# Designing an antibody Fv against Jg16978

The target is the Jg16978 protein of *Pararge aegeria aegeria*, or possibly one domain of it.

Target sequence: MVNYCCIPGCSRNSRIHKHLNFYSLPKQKHRQKQWLKLACRDDLLDKDMDKLRKTLRFCSRHFPPNTIVNRHLTQEALPSKSLPGSIDEGK

Starting antibody, numbered sequentially along each chain: VH: QVQLQESGPGLVKPSETLSLTCSVSGGSIRNYQWTWIRQPPGKGLEWVGYILNKENTGYNPSLKSRITISVAPSKNHFSLELTSMTAADTAVYYCARSDPESAKGFDYWGQGTLVTVSS VL: DIVMTQSPVSLPVTPGEPASISCNSSQSLLDDDGKIYLDWYLQKPGQSPKLMIYLVSNRFFGVPDRFSGSGSGTDFTLKISRVEAEDVGVYYCMQATPNSQTFGPGTRVDIK

Predicted starting complex, target first:
Amino acid sequence: MVNYCCIPGCSRNSRIHKHLNFYSLPKQKHRQKQWLKLACRDDLLDKDMDKLRKTLRFCSRHFPPNTIVNRHLTQEALPSKSLPGSIDEGK
Amino acid sequence: QVQLQESGPGLVKPSETLSLTCSVSGGSIRNYQWTWIRQPPGKGLEWVGYILNKENTGYNPSLKSRITISVAPSKNHFSLELTSMTAADTAVYYCARSDPESAKGFDYWGQGTLVTVSS
Amino acid sequence: DIVMTQSPVSLPVTPGEPASISCNSSQSLLDDDGKIYLDWYLQKPGQSPKLMIYLVSNRFFGVPDRFSGSGSGTDFTLKISRVEAEDVGVYYCMQATPNSQTFGPGTRVDIK
């Protein structure tokens, strides 16, 4: 199955960008809400989160490197990089 | 091209502390995960520990109390301190890089340095 | 702690013939994101290890397509469809979790 990044304006997917990682929504509901708002996906806040965790993906380019250890996200990780409408000076 | 090079003493006395440095050239040390891996002569690979930044380290539980890994970004190198050395610590020590944004494991390795523990 | 094993310990091969190496973990490597962080490395004689396969089946850049990885759960395989002399060395599987990275004991591939 090909994983597509859910962040608007991001065209990355696991077929073309095999070198990137693609992470699911976290289990904690407050983090799910926080991530969806950061990603400009407020349209998904009223959807079934168990289903979204199976299908929705965030590519690794959106996470600060210091929140990724052994290819796994830390509990503090947020998809805060390269967001819609932002300019990332350190990209 | 990124290159990693281990340096330090080749011979260490029992009970003394090993101090190794990995120098990084052709790229920045910032924003990568840096790992020490060792290989006793004729045996397999054993990870020792990693550092991502000053406050984010992880150590092999069998060695944990003896390990300190640190990074010096201004010098573009990172280091291993391993205390209370014994003959069982005789090995080739490698440094390796992994990219947090990547799905891959260790993409660059140093050439390794042999450390012998001998009285 | 996750224990990794490999078989065979030593694999004598004839150039042009297939080879198969097994790697097993003491517990499932399936992560809750649906991925398996299982990689393969080759250490050629006198060299540092080099990444060959990541996430079970993805070939690293420059790795020939005669190398393929497969598996699920606890059982993983590296296959070489037709062995070449340059493929000689020790093959290690490795797993990653948030807390550790563990190598298998290695499989030595030699020309017989």

All structures and binding changes described here are predicted, not measured.

## Contacts with target K18, K27 and the N70 loop

What happens when VH L52S is paired with VL Y54E? VH L52 rests against target N66, while VL Y54 packs against target K18 and hydrogen-bonds to its backbone. The variant is predicted to bind far more weakly than the starting design, which remains the parent sequence. The serine only grazes target V69, and the glutamate hardly reaches K18, so lost packing at either site may be responsible.

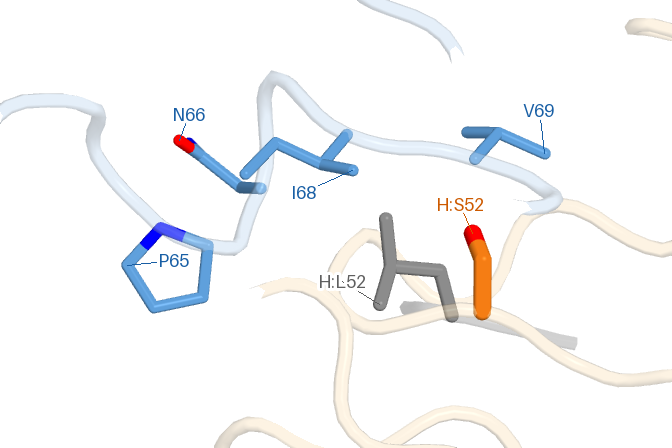
VH L52S near target N66 and V69, with the old side chain gray, the new one orange and target residues blue. The close-ups each come from a single predicted structure, whose polar contacts are dashed; the description keeps to bonds found in a majority of the models.

How does VL Y54E fare alongside VL P98F? Besides the tyrosine at target K18, this replaces a proline that lies against target H72 and makes a backbone hydrogen bond to N70. A much weaker binder is expected. The complex cannot be modelled reliably, so contacts offer no explanation.

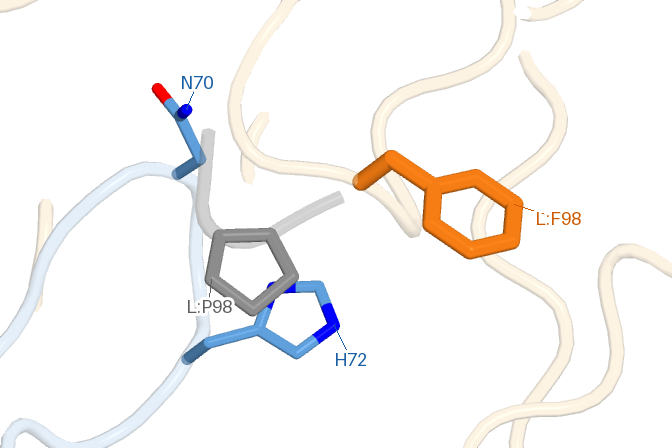
VL P98F overlaid on the parent's pose, near target N70 and H72.

What do VH Q33M and VL D32Q do? VH Q33 hydrogen-bonds to the side chain and backbone of target N70, and VL D32 forms a salt bridge with target K27. Predicted binding is far weaker. The pose is uncertain, although methionine's lack of an amide and the loss of aspartate's charge are plausible causes.

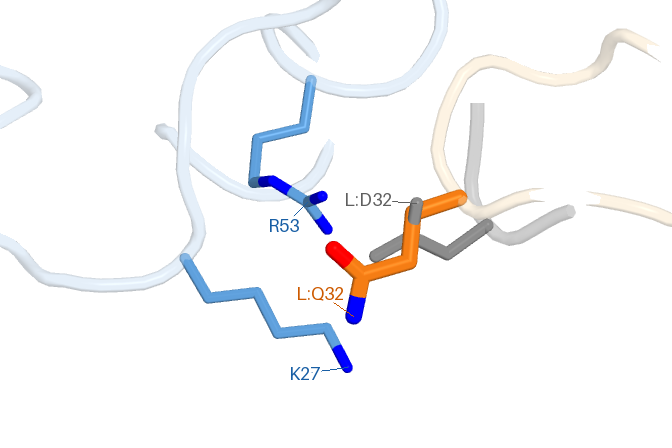
VL D32Q overlaid on the parent's pose, near target K27 and R53.

What follows from VH G105E with VL T97G? VH G105 just brushes target R71, and the VL T97 backbone hydrogen-bonds to target N70. This variant is expected to be a far weaker binder. The pose shifts, neither new residue holds a lasting contact, and VL Y54 stops packing against target K18. Removing one glycine and adding another may alter the shapes these loops prefer.

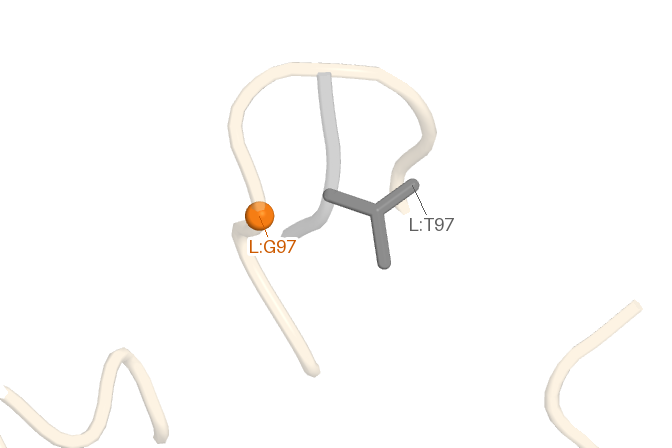
VL T97G, with the parent overlaid on the variant's pose.

Does combining VH Q33E with VL A96S change anything? VH Q33 hydrogen-bonds to target N70, while VL A96 lightly touches target N70, R71 and H72. The pair is predicted to bind much more weakly, and no dependable pose emerges. Glutamate resembles glutamine in shape, but its charged side chain cannot donate a hydrogen bond, which may matter here.

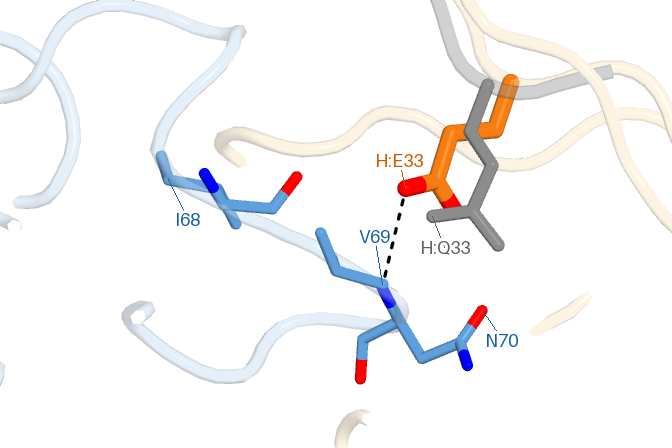
VH Q33E beside target I68, V69 and N70.

## Around target H19, P65 and R71

What comes of VH S102L with VH K104Y? VH S102 hydrogen-bonds to the backbone of target H19, and VH K104 only skims target H19 and R71. The variant is predicted to bind more tightly and becomes the parent sequence. Both new side chains pack against H19, the VH Y104 backbone bonds to R71, and VH E101 gains contact with target P65. Covering the histidine with larger, less polar groups probably helps, though neither substitution can be credited alone.

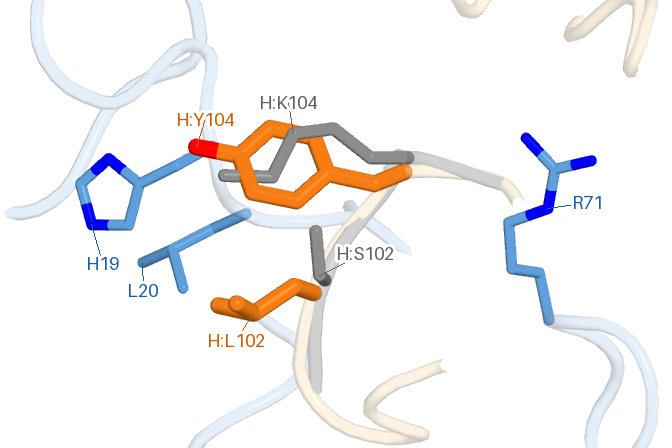
VH S102L and VH K104Y around target H19, L20 and R71.

How do VH Y50L and VH G105N compare with this parent? VH Y50 leans on target V69, and VH G105 scarcely meets target R71. A weaker binder is expected. The leucine packs against target N70 and the asparagine against R71, but hydrogen bonds from VH Q33 to the N70 side chain and from VH Y104 to R71 disappear. The new packing apparently fails to compensate.

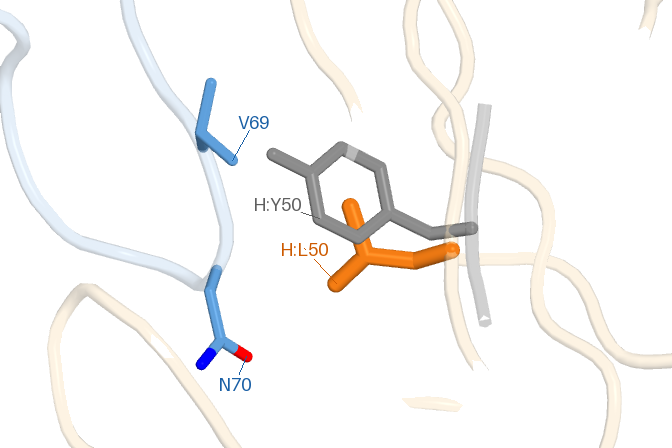
VH Y50L beside target V69 and N70.

What is the effect of VL D32G with VL T97Y? VL D32 pairs with the charge of target K27, and VL T97 bonds through its backbone to target N70. The design is predicted to bind more weakly. Only faint contacts replace these, glycine with target R53 and tyrosine with H72, and VL K35 loses its bond to the target F22 backbone. The missing polar contacts likely contribute.

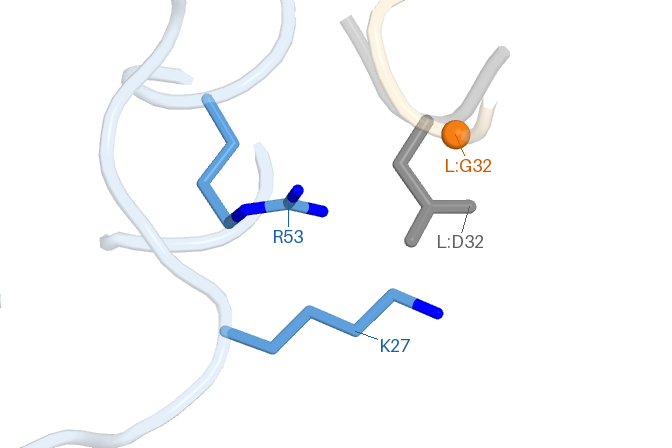
VL D32G near target K27 and R53.

What if VH P100F and VL P98H replace two prolines? VH P100 sits against target P65 and I68, and VL P98 contacts target N70 and H72. Binding is predicted to be far weaker, with no trustworthy pose to inspect. Proline restricts the backbone, so these residues may help shape their loops.

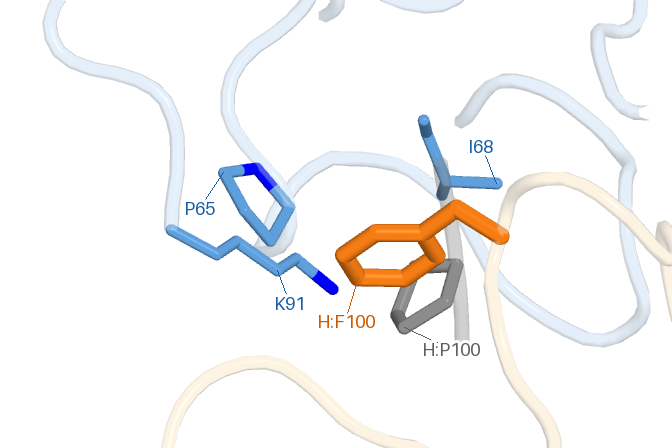
VH P100F overlaid on the parent's pose, near target P65 and I68.

Where do VL Y54D and VL P98S lead? The tyrosine engages target K18, and the proline target N70 and H72. The result is expected to be a much weaker binder. The aspartate only grazes target H19 and R71, the serine finds no stable partner, and VL Y37 loses its bond to target N21. Small polar groups seem unable to replace the packing of these rings.

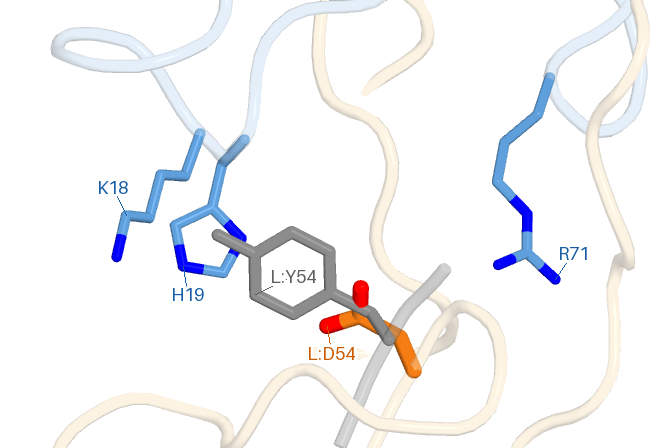
VL Y54D near target K18, H19 and R71.

## Around target N21, N66 and H72

How does the interface respond to VL K35N with VL Y37F? Both original residues hydrogen-bond to target N21. VL K35 also bonds to the target F22 backbone, while VL Y37 bonds to the target R71 backbone and packs against R71 and H72. This variant is expected to be a stronger binder and becomes the parent sequence.

The asparagine keeps the F22 bond, and the phenylalanine packs against N21, R71 and H72. The VH L102 backbone now bonds to N21, while VL D31 and VL D33 gain contact with target H72 and Y23, respectively. A closer overall fit may outweigh the lost hydrogen bonds, but the substitutions' separate roles are unknown.

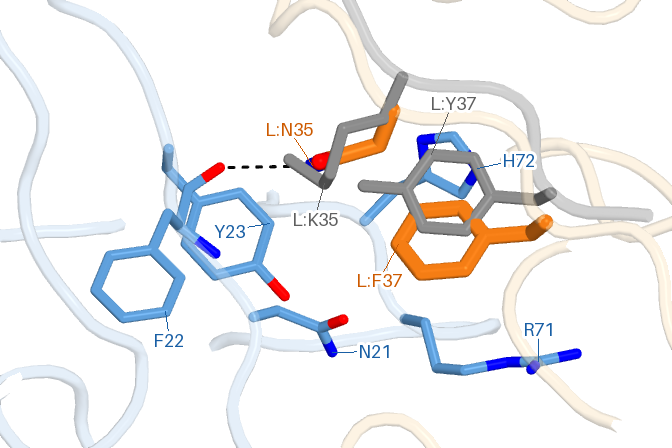
VL K35N and VL Y37F among target N21, F22, R71 and H72.

Do VH L52I and VL L55I make a difference? VH L52 contacts target N66, and VL L55 hardly reaches target N21. Predicted binding is essentially unchanged, and the parent sequence is kept. VH I52 packs against target V69 instead, while VL I55 remains peripheral. Similar size and hydrophobicity probably explain the tolerance.

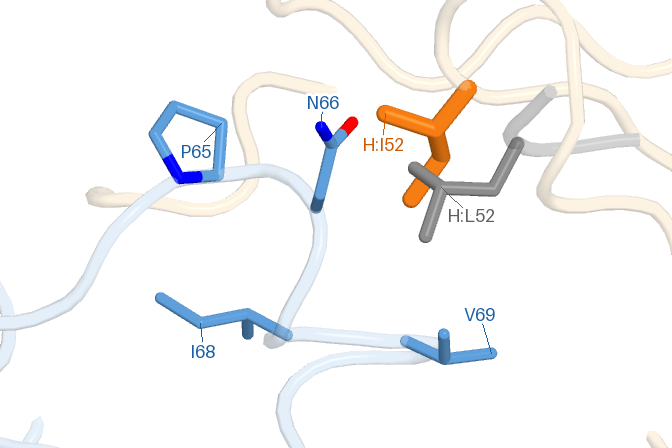
VH L52I near target N66 and V69.

What happens with VH Q33K and VH E101R? VH Q33 bonds to target N70. VH E101 forms a salt bridge with target K81, touches P65 and bonds through its backbone to S60. The variant is predicted to bind far more weakly. The lysine only brushes N70, and the arginine, despite extra packing, loses the salt bridge and sits near the positive target R61. Repulsion and lost polar bonds are likely causes.

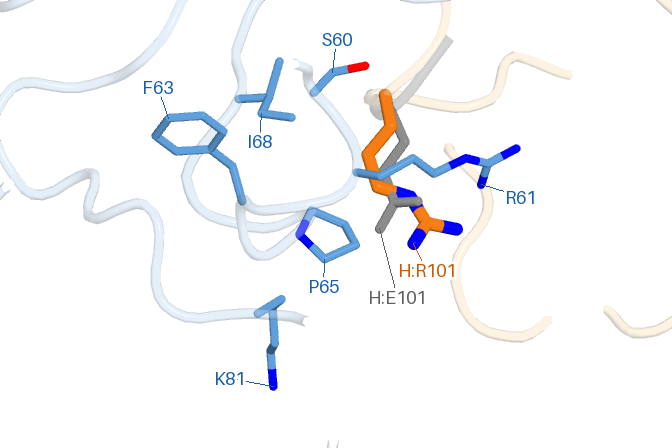
VH E101R among target S60, R61, P65 and K81.

What about VH Q33F with VH Y104H? The glutamine hydrogen-bonds to target N70, and the tyrosine lies against target H19. This trial yields what is expected to be a weaker binder. The phenylalanine meets target I68 instead, and the histidine merely skims target R71. New hydrogen bonds to target N66 elsewhere apparently do not offset the losses.

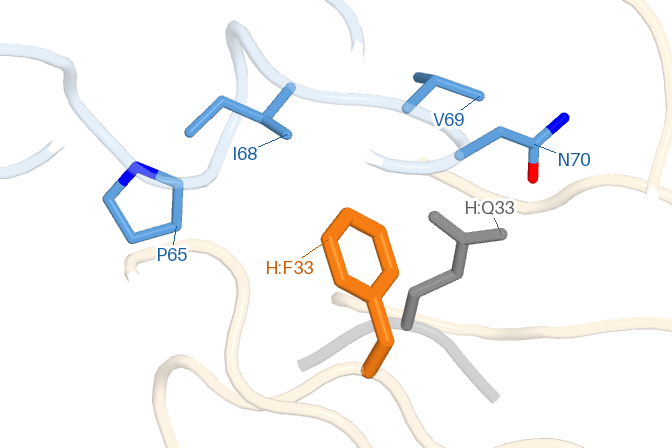
VH Q33F near target I68 and N70.

## Target K18 and the surrounding loops

How do two valines, VH L52V and VL Y54V, perform? The leucine touches target N66, and the tyrosine target K18. The pair is predicted to bind more weakly. VH V52 reaches target V69, while VL V54 makes no persistent contact. Since the earlier isoleucine made the same move to V69 without apparent cost, losing the tyrosine is the likelier cause.

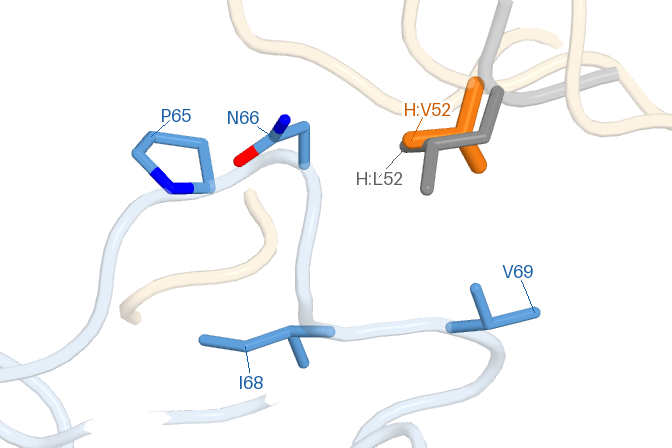
VH L52V near target N66 and V69.

What results from VL Y54Q with VL P98Y? VL Y54 holds target K18, and VL P98 meets target N70 and H72. A far weaker binder is expected. Neither replacement stays in contact with the target, and neighboring VL T97 loses its backbone bond to N70, suggesting a disturbed loop.

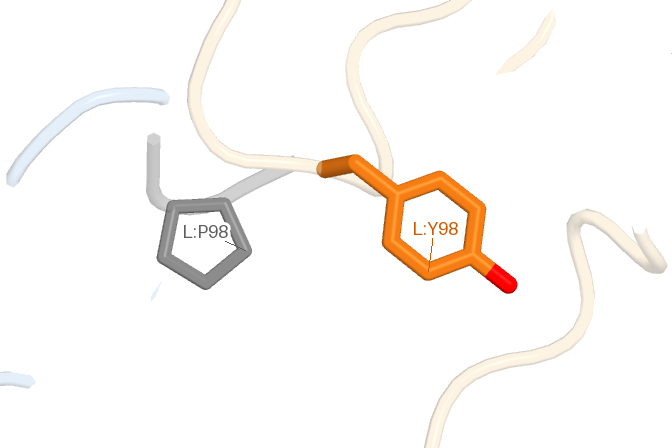
VL P98Y, with the parent overlaid on the variant's pose.

What do the larger side chains of VH A103K and VL Y54W bring? VH A103 bonds through its backbone to target H19 and R71, and VL Y54 contacts target K18. The design is predicted to bind much more weakly. The lysine retains those bonds and packs against target H19, L20 and N21, while tryptophan covers K18 and H19. However, the hydrogen bond to K18 goes, as do bonds from VH L102 to target N21 and VL D33 to target R57. These losses may contribute, but they do not clearly explain so large a drop.

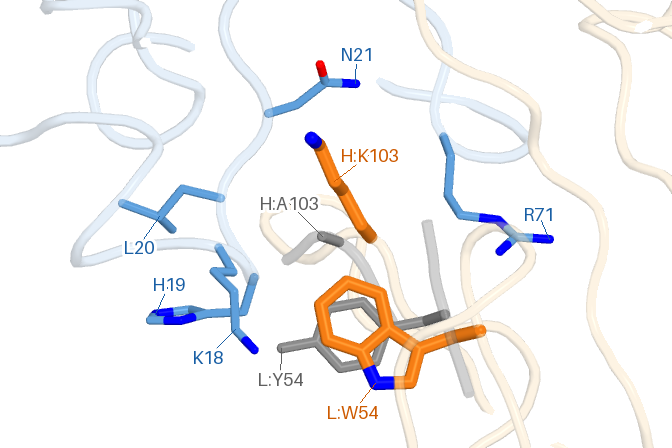
VH A103K and VL Y54W among target K18, H19, L20 and N21.

## The whole interface

The best design carries VH S102L, VH K104Y, VL K35N and VL Y37F. It is predicted to bind far more tightly than the starting antibody, with a confidently modelled interface.

Final sequence: VH: QVQLQESGPGLVKPSETLSLTCSVSGGSIRNYQWTWIRQPPGKGLEWVGYILNKENTGYNPSLKSRITISVAPSKNHFSLELTSMTAADTAVYYCARSDPELAYGFDYWGQGTLVTVSS VL: DIVMTQSPVSLPVTPGEPASISCNSSQSLLDDDGNIFLDWYLQKPGQSPKLMIYLVSNRFFGVPDRFSGSGSGTDFTLKISRVEAEDVGVYYCMQATPNSQTFGPGTRVDIK

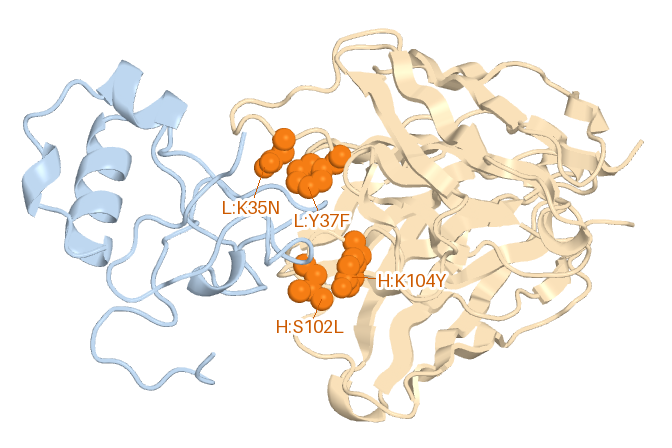
The final complex, with the target pale blue, the binder pale orange and substituted side chains as orange spheres.

The predictions favor bulky hydrophobic or aromatic side chains at VH 102 and VH 104 around target H19. They also favor asparagine at VL 35, bonding to the target F22 backbone, together with phenylalanine at VL 37 against target N21, R71 and H72.

They favor keeping the amide of VH Q33 and the backbone contacts of VL T97 and VL P98 at target N70, and the tyrosine of VL Y54 at target K18. Acidic residues suit the target's positive charges: VL D32 pairs with K27, VH E101 with K81, and the untested VL D39 with R71. VH 52 appears to accept leucine or isoleucine.

The predictions argue against positive charge near target R61, replacing the interface prolines, enlarging VH G105, or giving up the hydrogen bonds to target N70 and K18. Because every trial pairs two substitutions, these preferences are best supported where different pairings agree, at VH Q33, VL Y54 and VL P98.